Researcher: The binder covers a largely helical surface of a Bacteroidales two-component system sensor kinase, where nonpolar side chains lie among polar and charged ones.

The target sequence is: MERSGNFYKAIQLGYILISILIGCMAYNSLYEWQEIEALELGNKKIDELRKEINNINIQMIKFSLLGETILEWNDKDIEHYHARRMAMDSMLCRFKATYPAERIDSVRSLLEDKERQMFQIVRLMDEQQSINPQIRNL

The starting minibinder, 69 residues long, is: SEEDRRARELEALMKRYVGAKPGDKARADRELAAAGLDPDVRREVGKYPNPDFVALLARFIREFQAIAD

Predicted complex (target, then binder):
Amino acid sequence: MERSGNFYKAIQLGYILISILIGCMAYNSLYEWQEIEALELGNKKIDELRKEINNINIQMIKFSLLGETILEWNDKDIEHYHARRMAMDSMLCRFKATYPAERIDSVRSLLEDKERQMFQIVRLMDEQQSINPQIRNL
Amino acid sequence: SEEDRRARELEALMKRYVGAKPGDKARADRELAAAGLDPDVRREVGKYPNPDFVALLARFIREFQAIAD
């Protein structure tokens, strides 16, 4: 014969209260975990941006090295320089689509202007060679 | 302007790094690192053969560093 329904109600009430406390603790833990993941995701995006900027800088330096021998360029060097500029332009366009910044368009313009100047220098050297071939040996 | 000054400062550091003799290279590398260039970028700068023609390169690097700032 059960002695008291109050004894079972007291146990049930205690069980319900403990369950609520456990649920609150689990909710707080999940909330804190989501905060930590959001901070880590933000750090990941910043690291990816730095890596992309570093790669752009590395490719820019390699591209600039091609221009250092302009006085010795032949037709293949002209084609190679243009192909590298187009590859750089495509890289900058992809970067702009991912991380839109007006400064990327400014860099694209500077690279295009640099190429025009380099090709104009080559044309002027060819014209001087045609008019006065002895200048070439200075 | 402030970006022009920063570009000239970077140019000077790059000139010292590119032109450094082997005994001075480590010091010049540390100075260039303090200016914010990562090791892989500094390695590529070191391949540049002539320290006198780095001005445009320094300007380009400052443009992209300003984006990261």
């Amino acid at each position: 014969m059960e002695r008291s329904g109050n004894f079972y109600k007291a146990i049930q009430l205690g069980y319900i209260l403990i369950s609520i406390l456990i649920g609150c603790m689990a909710y707080n833990s999940l909330y804190e975990w989501q905060e930590i993941e959001a901070l880590e995701l933000g750090n990941k995006k910043i690291d990816e941006l730095r890596k992309e900027i570093n790669n752009i800088n590395i490719q820019m330096i390699k591209f600039s090295l091609l221009g250092e021998t302009i006085l010795e360029w032949n037709d293949k060097d002209i084609e190679h320089y243009h192909a590298r500029r187009m590859a750089m332009d495509s890289m900058l366009c992809r970067f702009k689509a991912t991380y839109p910044a007006e400064r990327i368009d400014s860099v694209r313009s500077l690279l295009e202007d640099k190429e025009r100047q380099m090709f104009q220098i080559v044309r002027l050297m060819d014209e001087q060679q045609s008019i006065n071939p002895q200048i070439r040996n200075l | 302007s402030e970006e022009d000054r920063r570009a000239r400062e970077l140019e000077a550091l790059m000139k010292r790094y590119v032109g450094a003799k082997p005994g001075d290279k480590a010091r010049a590398d540390r100075e260039l690192a303090a200016a914010g260039l990562d090791p892989d970028v500094r390695r590529e700068v070191g391949k540049y053969p002539n320290p006198d023609f780095v001005a445009l390169l320094a300007r380009f690097i400052r443009e992209f560093q300003a984006i990261a700032d």

How are its variants compared?

Modeller: All structures and effects on binding are computed, not measured. Each trial makes one mutation in the reference, the best design so far, and only an improvement replaces it.

Researcher: Is the predicted effect of L56V on affinity positive, negative, or null?

Modeller: Null. L56, in the binder's helix 4, rests against target K114, while the shorter valine finds no lasting partner. That contact appears dispensable.

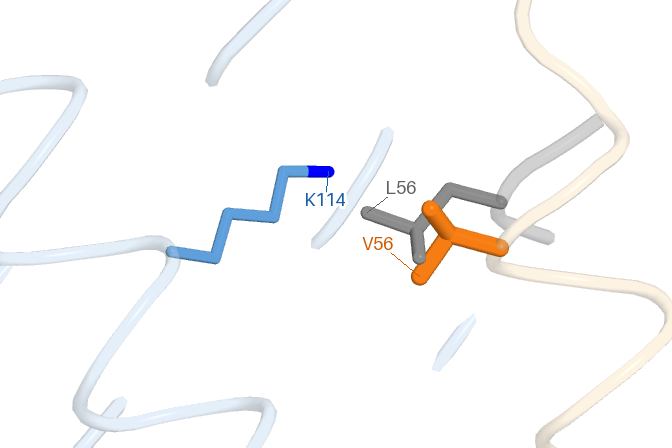
L56V is shown with the old side chain in gray, the new one in orange and target K114 in blue. Throughout, dashed lines are the polar contacts of just the one model drawn; some don't hold up in repeat predictions, and the text doesn't count them.

Researcher: Is the V45I variant predicted to be a poorer binder than the reference?

Modeller: No, an equivalent one. Either side chain at this helix 3 position meets target I61, so the extra carbon brings no new partner. Nearby, binder V41 loses touch with target N54.

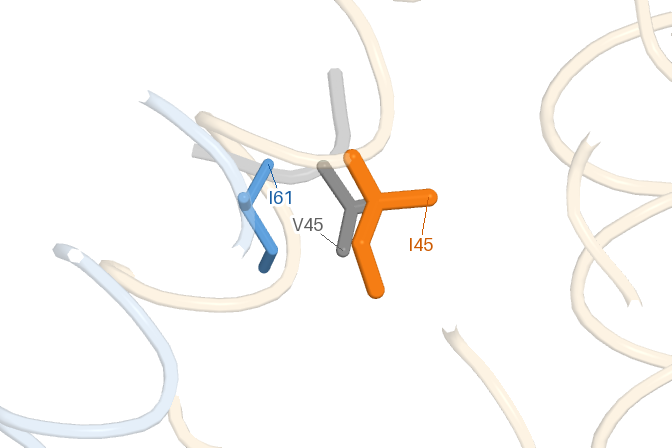
V45I is shown beside target I61.

Researcher: With E44I, does the modelled binder become less sticky toward the target?

Modeller: Yes, less sticky. E44, in helix 3, lies against target I58, I61 and K62. Glutamate may suit that spot by offering a carbon stem to the isoleucines and a charged tip near the lysine. The variant cannot be placed reliably on the target, so that remains an inference.

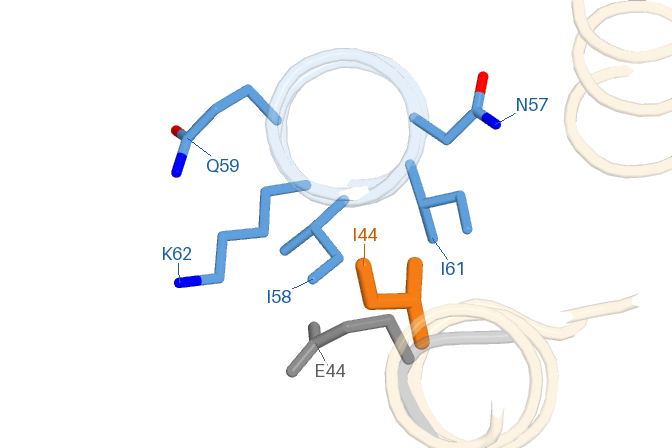
E44I is laid onto the reference pose near target I58, I61 and K62.

Researcher: Is the computed effect of V41Y on affinity positive, negative, or null?

Modeller: Negative. V41, also in helix 3, nestles against target N54, N57 and I58. A tyrosine ring may be too large there, though the variant's binding arrangement is too uncertain to show why it fares worse.

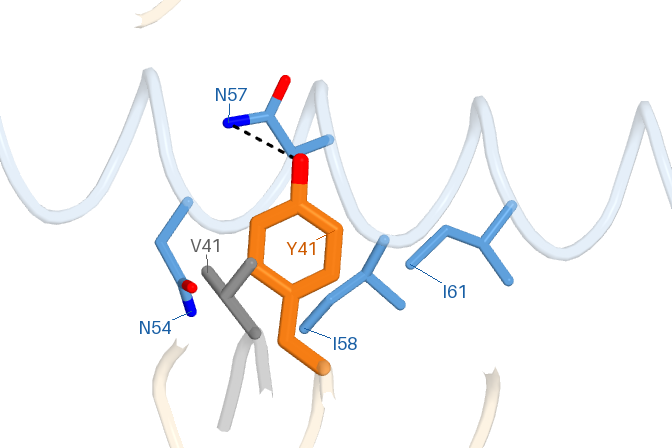
V41Y is shown with target N54, N57, I58 and I61.

Researcher: Is D38E expected to bind more poorly than the reference?

Modeller: No, about equally. The binder's loop residue D38 forms a salt bridge with target R50 and a hydrogen bond to N54. The longer glutamate loses both but still touches N54. New contacts from binder L56, E63 and F64 to target L110, R103 and I53, respectively, may compensate.

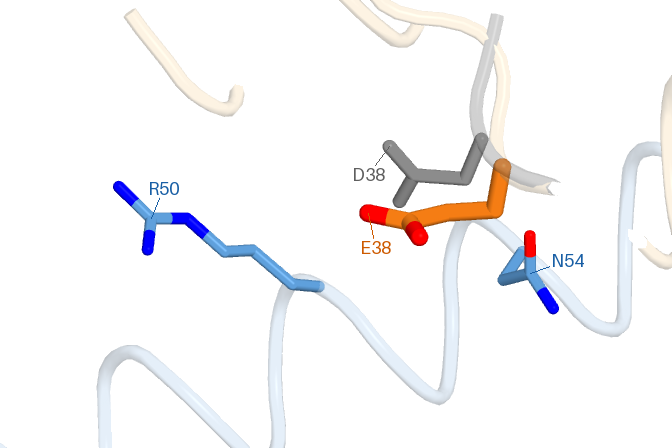
D38E is shown with target R50 and N54.

Researcher: Does K47Y make the binder less sticky in the predictions?

Modeller: No, equally sticky. K47, in helix 3, leans on target L65, whereas tyrosine only grazes it. The ring seems to find little useful surface.

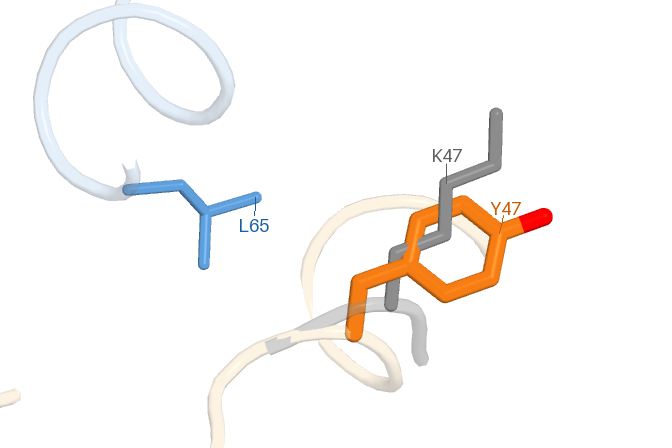
K47Y is shown beside target L65.

Researcher: Does E44F have a positive, negative, or null effect on predicted affinity?

Modeller: Negative. As with isoleucine, no dependable arrangement emerges to replace glutamate's fit against target I58, I61 and K62. A branched and an aromatic hydrophobe both fare worse, which suggests that glutamate's charge or slender shape matters.

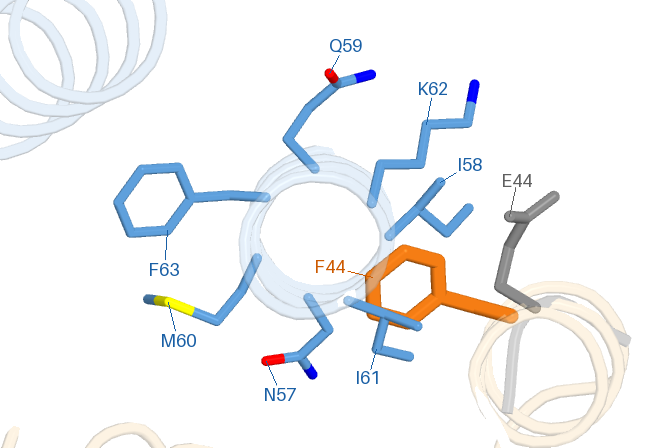
E44F is laid onto the reference pose near target I58, I61 and K62.

Researcher: Is the D38Q variant a poorer binder, as modelled?

Modeller: No, an equivalent one. Neutral glutamine stays against target N54 but gives up aspartate's hydrogen bond to it and the salt bridge to R50. Binder D40 now hydrogen-bonds to N54. Together with D38E, this suggests that the salt bridge is optional.

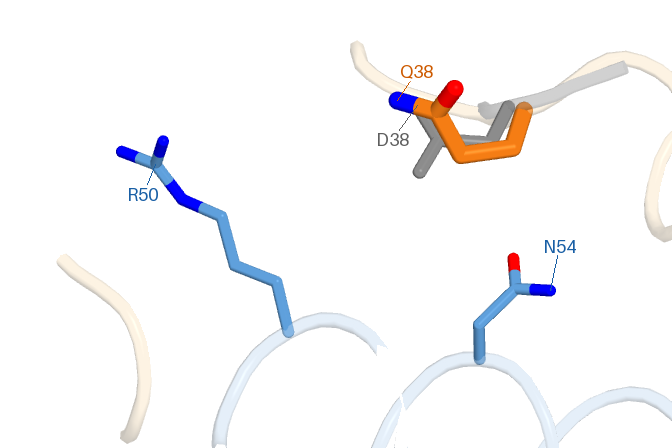
D38Q is shown with target R50 and N54.

Researcher: With F64L, is the binder expected to become less sticky?

Modeller: No, far stickier, and this variant becomes the reference. F64, in helix 4, sits in a nonpolar pocket formed by target I56, L92, F95 and V107. Leucine keeps only I56 and V107, and binder L57 leaves target M60. However, binder A66 now reaches target R103, and binder I67 reaches target I104. Removing the rigid ring may let the end of the helix settle more closely.

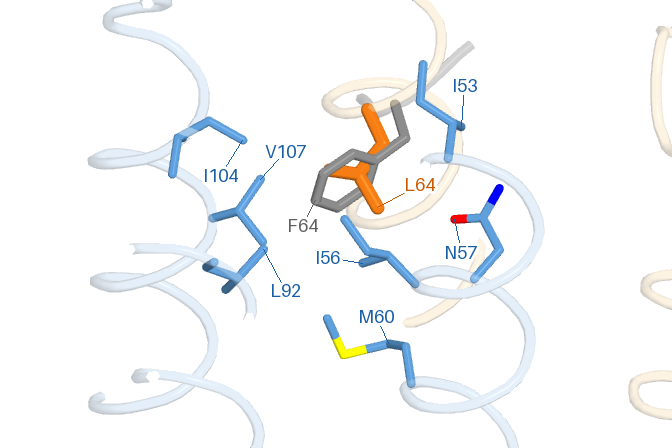
F64L is shown with target I56, L92, I104 and V107.

Researcher: Is the predicted effect of E3Q on affinity positive, negative, or null?

Modeller: Null. Glutamate and glutamine at this helix 1 position both touch target R103, so the negative charge seems unnecessary. Binder K47 also loses contact with target L65.

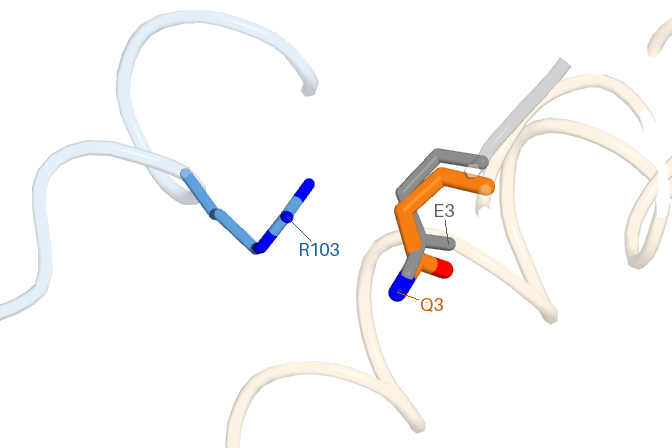
E3Q is shown beside target R103.

Researcher: Is Y48L computed to be a poorer binder than the reference?

Modeller: No, a better one, and it is carried forward with F64L. Before the mutation, the binder's loop residue Y48 lies against target I61, L65 and E68. Leucine keeps the nonpolar partners and leaves the charged E68, plausibly a better match for a compact hydrocarbon side chain. Binder L57 regains target M60, while binder D40 and K47 lose target I58 and L65, respectively.

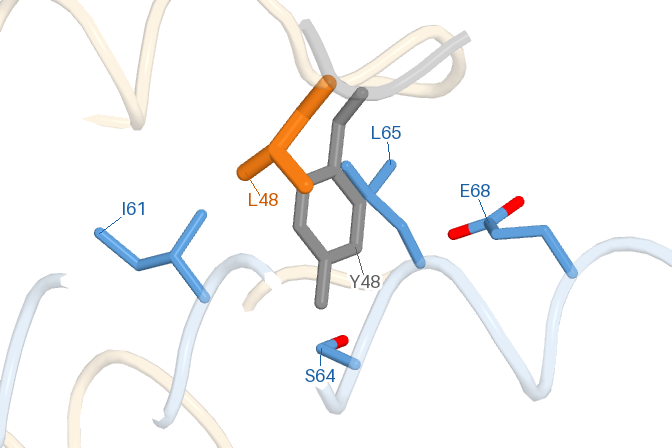
Y48L is shown with target I61, S64, L65 and E68.

Researcher: Does the modelled binder become less sticky with A68M?

Modeller: No, equally sticky. A68, near the end of helix 4, just brushes target L49 and I53. Methionine lies against both and R50 as well. The contacts do not explain why this added packing brings no gain.

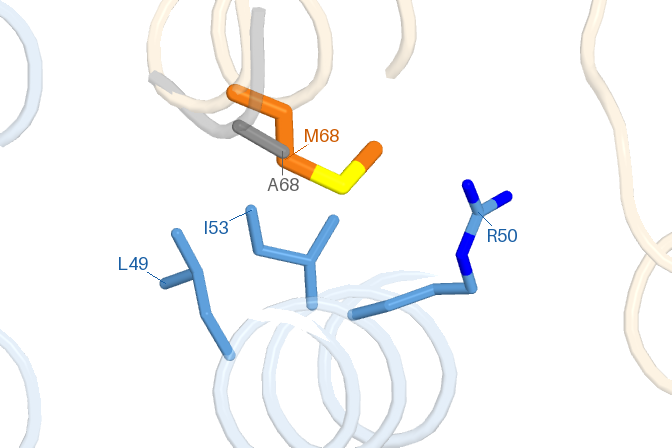
A68M is shown with target L49, R50 and I53.

Researcher: Is the effect of L64M on computed affinity positive, negative, or null?

Modeller: Positive, so the reference now carries M64 and L48. Just before this mutation, L64 holds only target I56. Methionine reaches I53, I56, F95, I104 and V107, probably because its long, unbranched chain can follow the pocket's shape. Binder V41 and V45 also pick up target I58 and I61, respectively, and binder E63 shifts its packing from target V107 to R103.

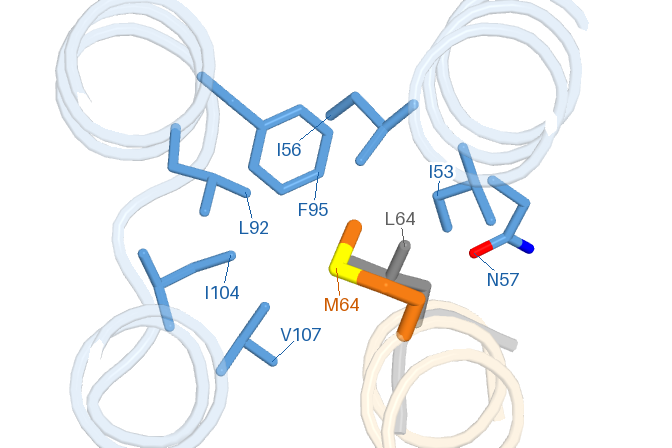
L64M is shown with target I53, I56, F95, I104 and V107.

Researcher: Is the F53R variant predicted to bind more poorly?

Modeller: No, about equally. F53, in a binder loop, has no consistent target partner, and arginine forms a salt bridge with target E68. The cost of drawing those charges out of water may cancel their attraction.

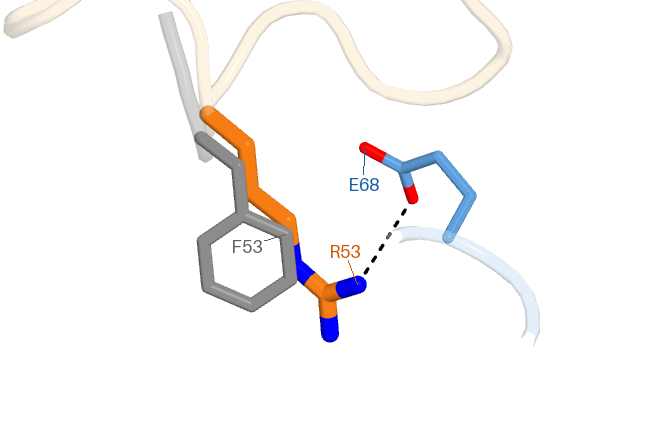
F53R is shown beside target E68.

Researcher: With M64N, is the binder predicted to become less sticky?

Modeller: Yes, far less sticky. Asparagine hydrogen-bonds to target N57 but abandons methionine's packing against I53, I56, F95, I104 and V107. Binder F60 also loses target V107, and binder I67 loses target A101. A short polar side chain apparently cannot satisfy this greasy pocket.

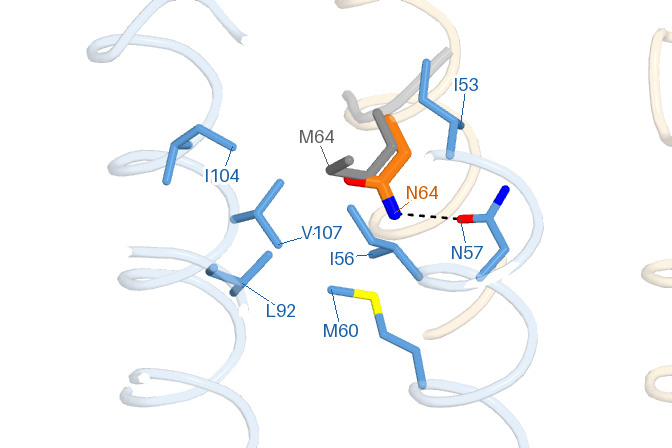
M64N is shown with target I53, I56, N57, I104 and V107.

Researcher: Is the modelled effect of F60A on affinity positive, negative, or null?

Modeller: Null. F60, in helix 4, spans target I56, M60, V107 and L110, and alanine keeps only M60. Binder V41 and E63 also lose their packing against target I58 and R103, respectively. Gains elsewhere may offset this: binder E3 forms a salt bridge with target R103, and binder I61 meets target I61.

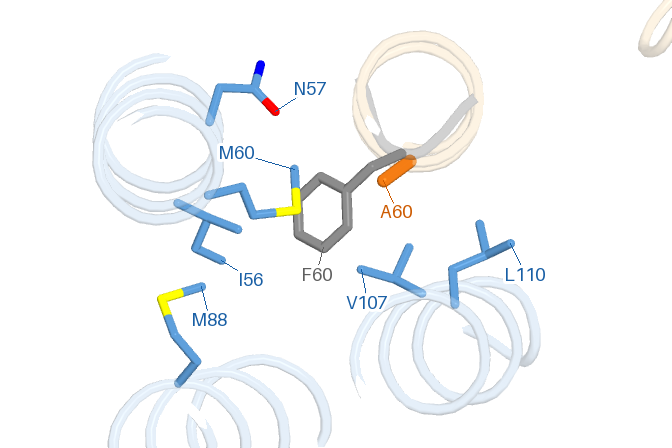
F60A is shown with target I56, M60, V107 and L110.

Researcher: Is V41I expected to be a poorer binder than the reference?

Modeller: No, an equivalent one. V41 touches target N54 and I58, whereas isoleucine keeps only N54, and binder D38 stops packing against that asparagine. The position seems to tolerate an extra carbon, though not tyrosine's ring.

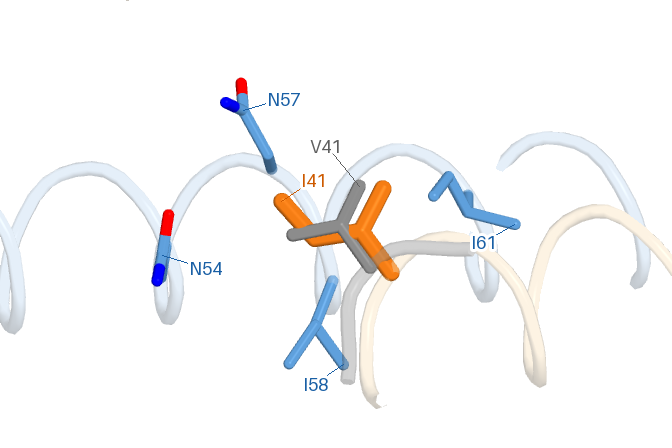
V41I is shown with target N54, N57, I58 and I61.

Researcher: Which design ranks highest overall?

Modeller: The one carrying Y48L and F64M relative to the start. It is predicted to bind far better than the starting design, and its interface is modelled with confidence.

Its sequence is: SEEDRRARELEALMKRYVGAKPGDKARADRELAAAGLDPDVRREVGKLPNPDFVALLARFIREMQAIAD

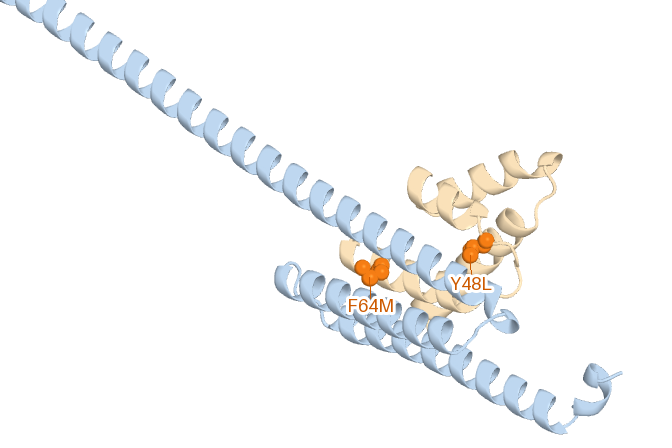
The final complex is shown with the target in pale blue, the binder in pale orange and the Y48L and F64M side chains as orange spheres.

Researcher: What does this target want from a binder?

Modeller: Above all, the predictions favor a flexible nonpolar side chain at binder position 64, facing target I53, I56, F95, I104 and V107. Leucine ranks far above phenylalanine and methionine higher still, while polar asparagine falls far below methionine. At binder position 48, they favor leucine over tyrosine against target I61 and L65.

Along helix 3, they favor keeping glutamate at 44, against target I58, I61 and K62, and a modest aliphatic residue at 41, beside target N54. That argues for avoiding isoleucine or phenylalanine at 44 and tyrosine at 41.

The mutations tried at binder positions 3, 38, 45, 47, 53, 56, 60 and 68 leave predicted binding about the same, even when a salt bridge or broad packing comes or goes. On this surface, the predictions favor the fit of a few side chains over simply adding contacts.